Q: Which surface of the target, a PPM-type phosphatase domain from Gammaproteobacteria, does this 69-residue minibinder cover?
Target: MNLRYQSAALSHVGNVRELNEDAFCDDTGSGVWCVADGMGGYDAGEVASAMVVNAVTQAASTLNDTPTLQQKVEAISNAIQSVNDQLTQERTLTADSSMMGCTVIALMTQEQEGACVWAGDSRLYLLRDNGLYQLSKDHSVVQELLDKGVIADQDIGTHPQRHVITRAVGADVSLELDYLAIDLLPEDVLLLCSDGLYSELQPDQIMSVLSAPVECEEKASRLIEAVLSGNASDNVTVNVIAVEQG
Starting binder: QDYDDAFVFRHDGVLHLYLREDDDGEESEYEAEYDIEDDELEVKGYNADDEEIEDAEEYIREIIEFVLQ

A: Mostly loops. The binder's first strand pairs with the backbone of target I165, its second lies by target G40, G41 and M99, and its helix meets target V141 and L145. All structures and binding outcomes here come from computation, not measurement.

Q: What does A6V/E31K/E33D/F66L do to the starting design?

A: It is predicted to be severely damaging. No reliable pose emerges, so the cause is uncertain. In the baseline, binder A6 touches target V164 and F66 rests on target V141, L145, H159 and Q161, while third-strand E31 and E33 contribute little contact.

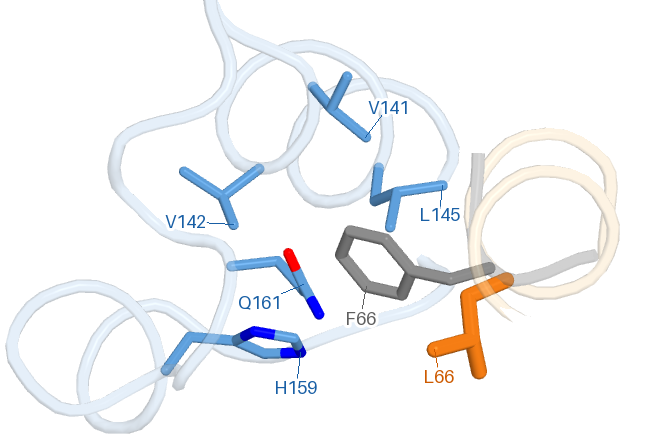
F66L overlaid on the earlier pose near target V141, L145 and Q161, with the old side chain gray, the new orange and target residues blue. In every panel, a dashed line is a polar contact in that particular model; the discussion ignores those that don't recur across predictions.

Q: And F7M, in the first strand?

A: Predicted affinity is higher, making this the baseline. Methionine keeps target M39, I165 and A171, and trades M99 and A168 for T166 and R167. A flexible chain probably fits this largely nonpolar pocket better than a rigid ring.

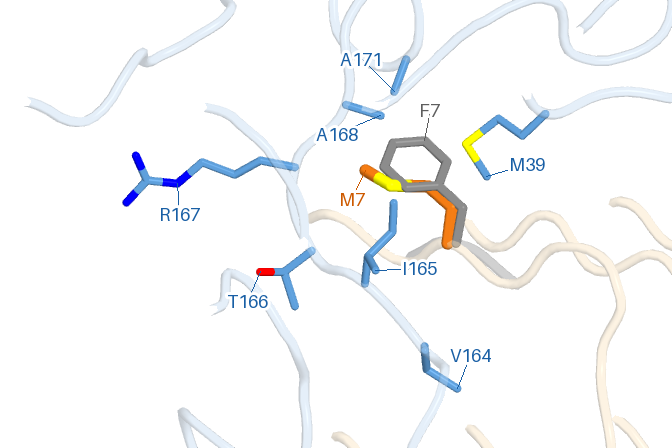
F7M among target M39, I165, T166, R167 and A171.

Q: How does D4E/V8Y/F66E/Q69R fare?

A: It comes out behind in the prediction. Binder E4 preserves a salt bridge to target R17, but Y8 swaps target V164 for V141, and E66 and R69 lose their positions' contacts. Reduced nonpolar packing may explain it.

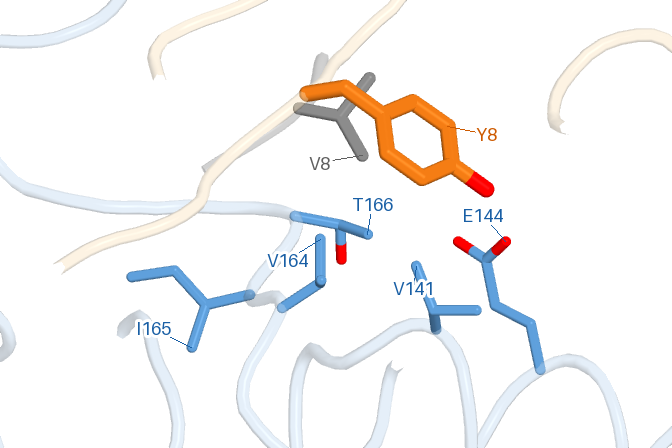
V8Y near target V141, V164 and I165.

Q: What about V8Y/R20G?

A: The modelled interaction gets far weaker, with no dependable pose. Glycine removes the second-strand arginine that forms a salt bridge with target E21 and hydrogen-bonds to target G40. Tyrosine may also be too bulky for the paired strand; the two effects cannot be separated.

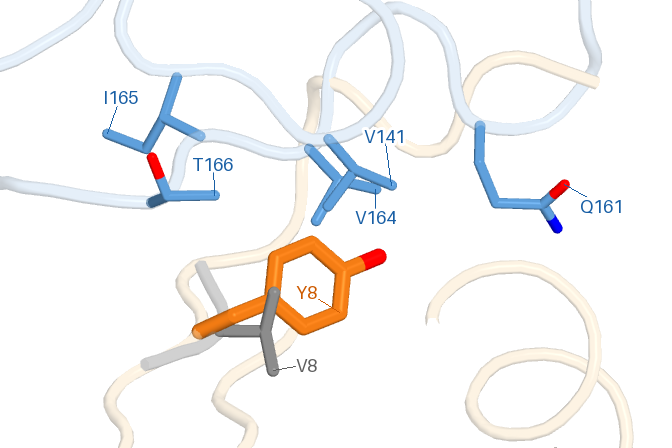
V8Y overlaid on the earlier pose near target V141, V164 and I165.

Q: What happens with A6G/M7V/V8I/L19Y?

A: This variant is expected to be a stronger binder and becomes the baseline. Binder G6 gives up target V164 but adds a backbone hydrogen bond to target H163. V7 and I8 keep their predecessors' contacts, and second-strand Y19 reaches target V164, which leucine did not. Extended strand pairing and new packing plausibly outweigh the lost salt bridge to target R17, though no mutation earns individual credit.

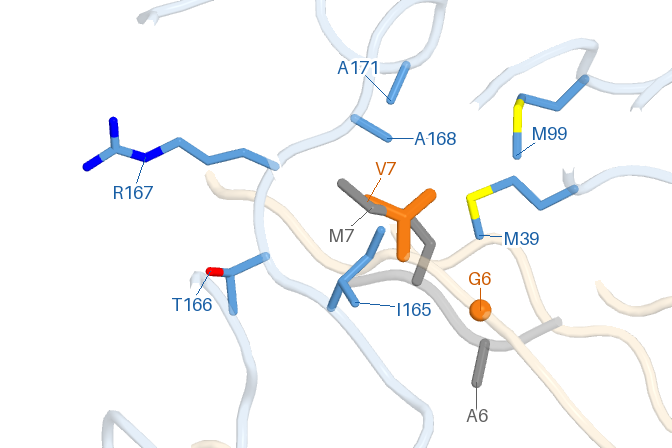
M7V and A6G, with target M39, I165, T166, R167 and A171.

Q: And F66V/Q69W, toward the C-terminus?

A: The pair is predicted to be tolerated, leaving the baseline as it is. Valine retains only target L145, and tryptophan leaves target V150 to graze K148. New contacts elsewhere, including binder I63 on target V164, may compensate.

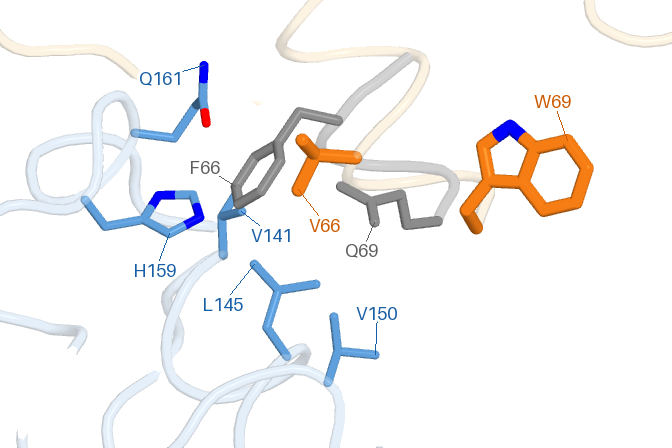
F66V and Q69W near target V141, L145 and V150.

Q: How about V7I/F9M/E27Y/Q69H?

A: Predicted affinity is lower. Binder I7 adds target A168, M9 keeps target A171 and D172, and Y27 only skims the target's glycine loop. H69 loses target V150 and F66 loses target L145, but these changes do not clearly explain the decline.

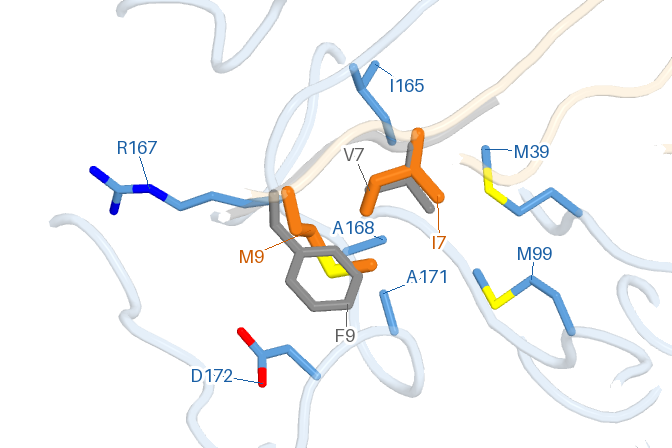
V7I and F9M near target M39, I165, A171 and D172.

Q: What does G6F/Y18I do?

A: It comes out far behind in the prediction, lacking a convincing pose. A ring at binder position 6 could crowd the backbone pairing with target H163 and I165, while second-strand Y18 is the baseline's contact with target M99. Either change might be responsible.

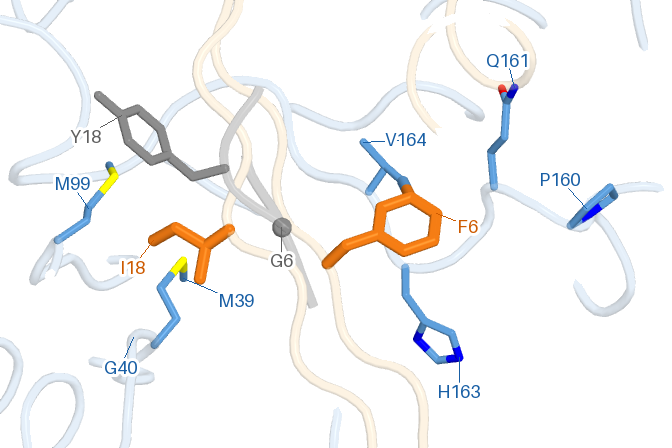
G6F and Y18I near target M99, H163 and V164.

Q: And R20M alone?

A: Predicted affinity is about unchanged, so the baseline stays. Methionine only brushes target G40, losing the hydrogen bond there and the salt bridge to target E21. Arginine also sits near the positive target R17, so attraction and repulsion may roughly cancel.

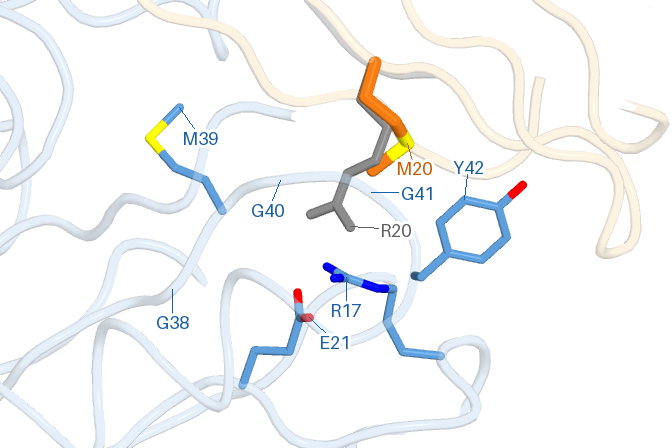
R20M near target R17, E21 and G40.

Q: What about its neighbor, Y19W?

A: The modelled interaction gets weaker. Tryptophan still touches target V164, while binder D4 loses target H163 and D2 gains target V16. The larger ring may shift the binder slightly, but the contacts offer no firm explanation.

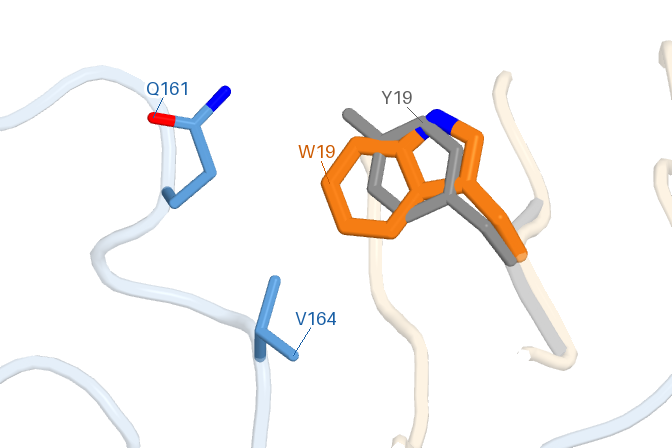
Y19W beside target Q161 and V164.

Q: How does Y3F/D4K/D5R/H11D, along the first strand, fare?

A: It comes out level in the prediction and is not carried forward. Binder D5 sits near the like-charged target E21, whereas R5 forms salt bridges with target D37, D121 and D195. F3 adds target D234 and K4 keeps target H163. Losses may offset these gains, since D11 drops the hydrogen bond to target D172 and Y19 leaves target V164.

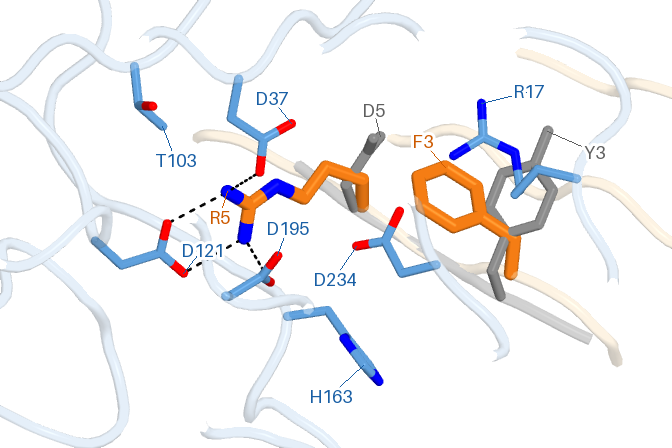
D5R and Y3F near target R17, D37, D121, D195 and D234.

Q: And G6A/V7Y/H11S/F66E?

A: This is expected to be a much weaker binder. Binder A6 lacks the backbone bond to target H163, Y7 exchanges target T166 and R167 for M99, and S11 loses the hydrogen bond to target D172. E66 keeps target L145 and hydrogen-bonds to H159. The first strand's losses look the likelier cause.

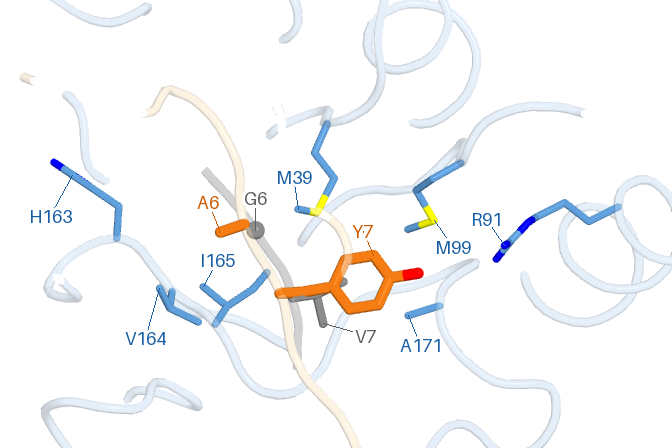
V7Y and G6A near target M39, M99, H163 and I165.

Q: What about V7Y/H11S/H16N/F66E?

A: Predicted affinity is far lower. Binder G6 is retained here, so the previous drop need not depend on alanine. Y7 misses target M39, T166 and R167, S11 makes no lasting contact, and E66 touches only target L145. Position 16, in the second strand, stays off the interface. Tyrosine may fit poorly, but it is not isolated.

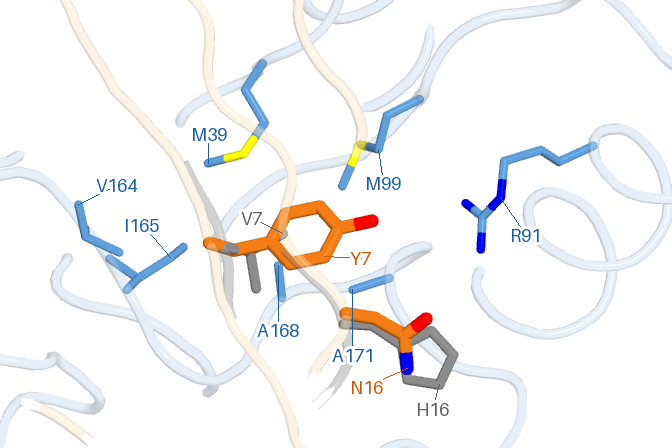
V7Y and H16N, with target M39, M99, I165 and A171.

Q: What comes of D4H/G6T/R20T/E29W?

A: These are predicted to be tolerated, and the baseline stands. Binder H4 and T6 both lose target H163, and T20 gives up arginine's polar bonds. Third-strand W29 moves from target G41 onto Y42, S97 and S98, and that broader packing may balance the losses.

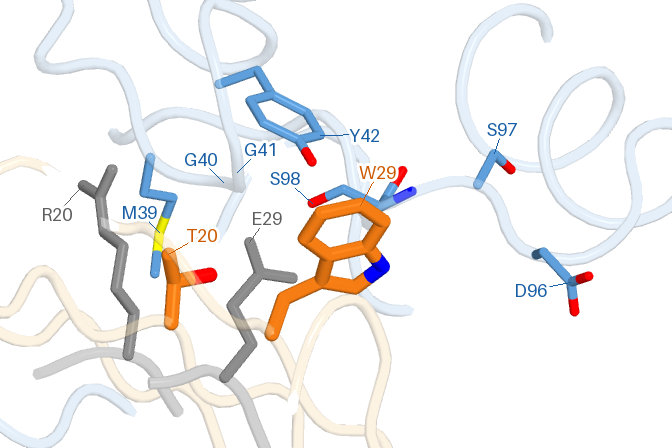
R20T and E29W near target G40, Y42, S97 and S98.

Q: And V7F/D49N?

A: The modelled interaction gets much weaker. Binder position 49, in a loop, has no stable target contact either way, which points to F7. Like tyrosine, it reaches target M99 but misses T166 and R167, suggesting that this pocket accommodates rings poorly.

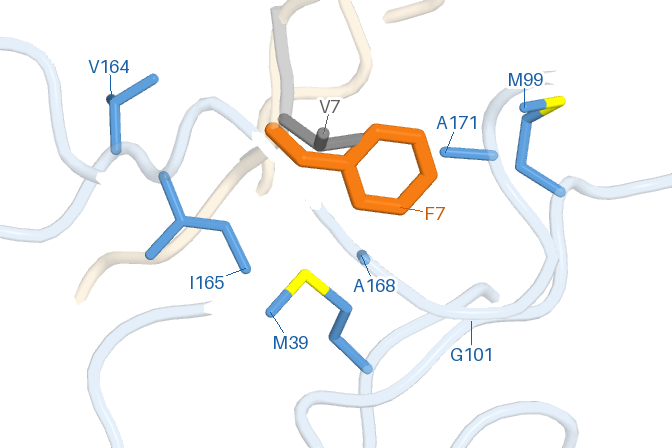
V7F among target M39, M99, I165, A168 and A171.

Q: What does E29Y/F66E do?

A: It is predicted to be advantageous and becomes the baseline. Where binder E29 touches only target G41, Y29 lies against G40, G41 and S98 and hydrogen-bonds to the M99 backbone. Glycines leave backbone exposed, which suits a flat ring. E66 trades phenylalanine's packing for a hydrogen bond to target Q161. Since F66E also appears in weaker variants, tyrosine is the likelier contributor, though neither is tested alone.

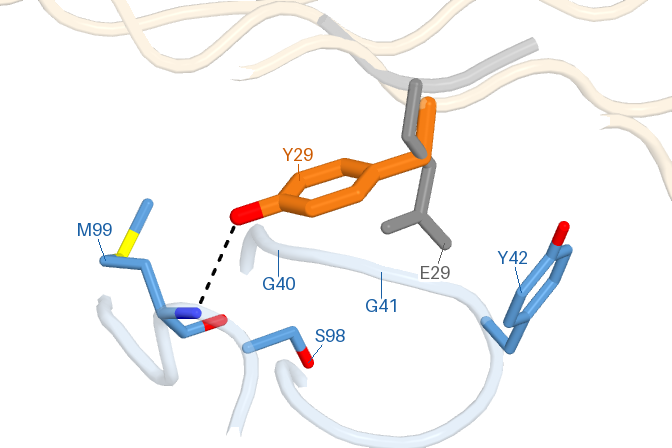
E29Y against target G40, G41, S98 and M99.

Q: Which design is best overall?

A: That variant, whose predicted affinity is far higher than the starting design's, with a confidently modelled interface. It carries A6G/F7V/V8I/L19Y/E29Y/F66E.
Final binder: QDYDDGVIFRHDGVLHLYYREDDDGEESYYEAEYDIEDDELEVKGYNADDEEIEDAEEYIREIIEEVLQ

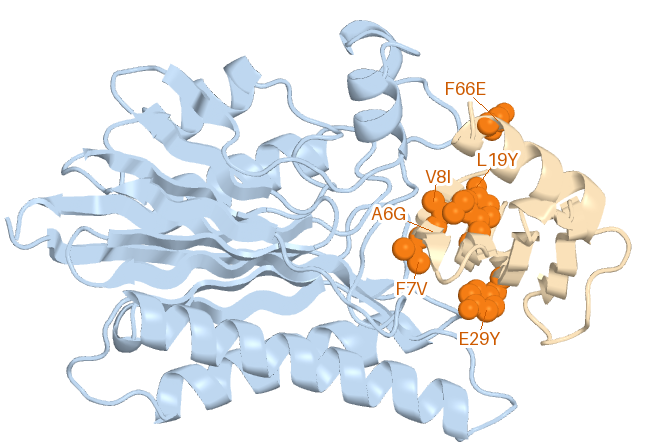
The final complex, with the target pale blue, the binder pale orange and side chains differing from the start as orange spheres.

Q: So what does this target want from a binder?

A: The predictions favor a first strand paired with the backbone of target H163 and I165. That goes with a small residue at binder position 6, glycine in the best design, and valine or methionine at 7, against target M39, I165, T166, R167 and A171. Binder I8 and Y19 cover target V164, F9 and H11 meet target D172, and Y18 rests on target M99. Tyrosine at 29 appears to suit the target's glycine loop.

Binder positions 20 and 66 seem more permissive, and extra salt bridges from position 5 bring no net predicted gain in the combination tried. The predictions argue against aromatic rings at 7 and tryptophan at 19 and, less certainly because other mutations accompany them, against bulky rings at 6 or 8.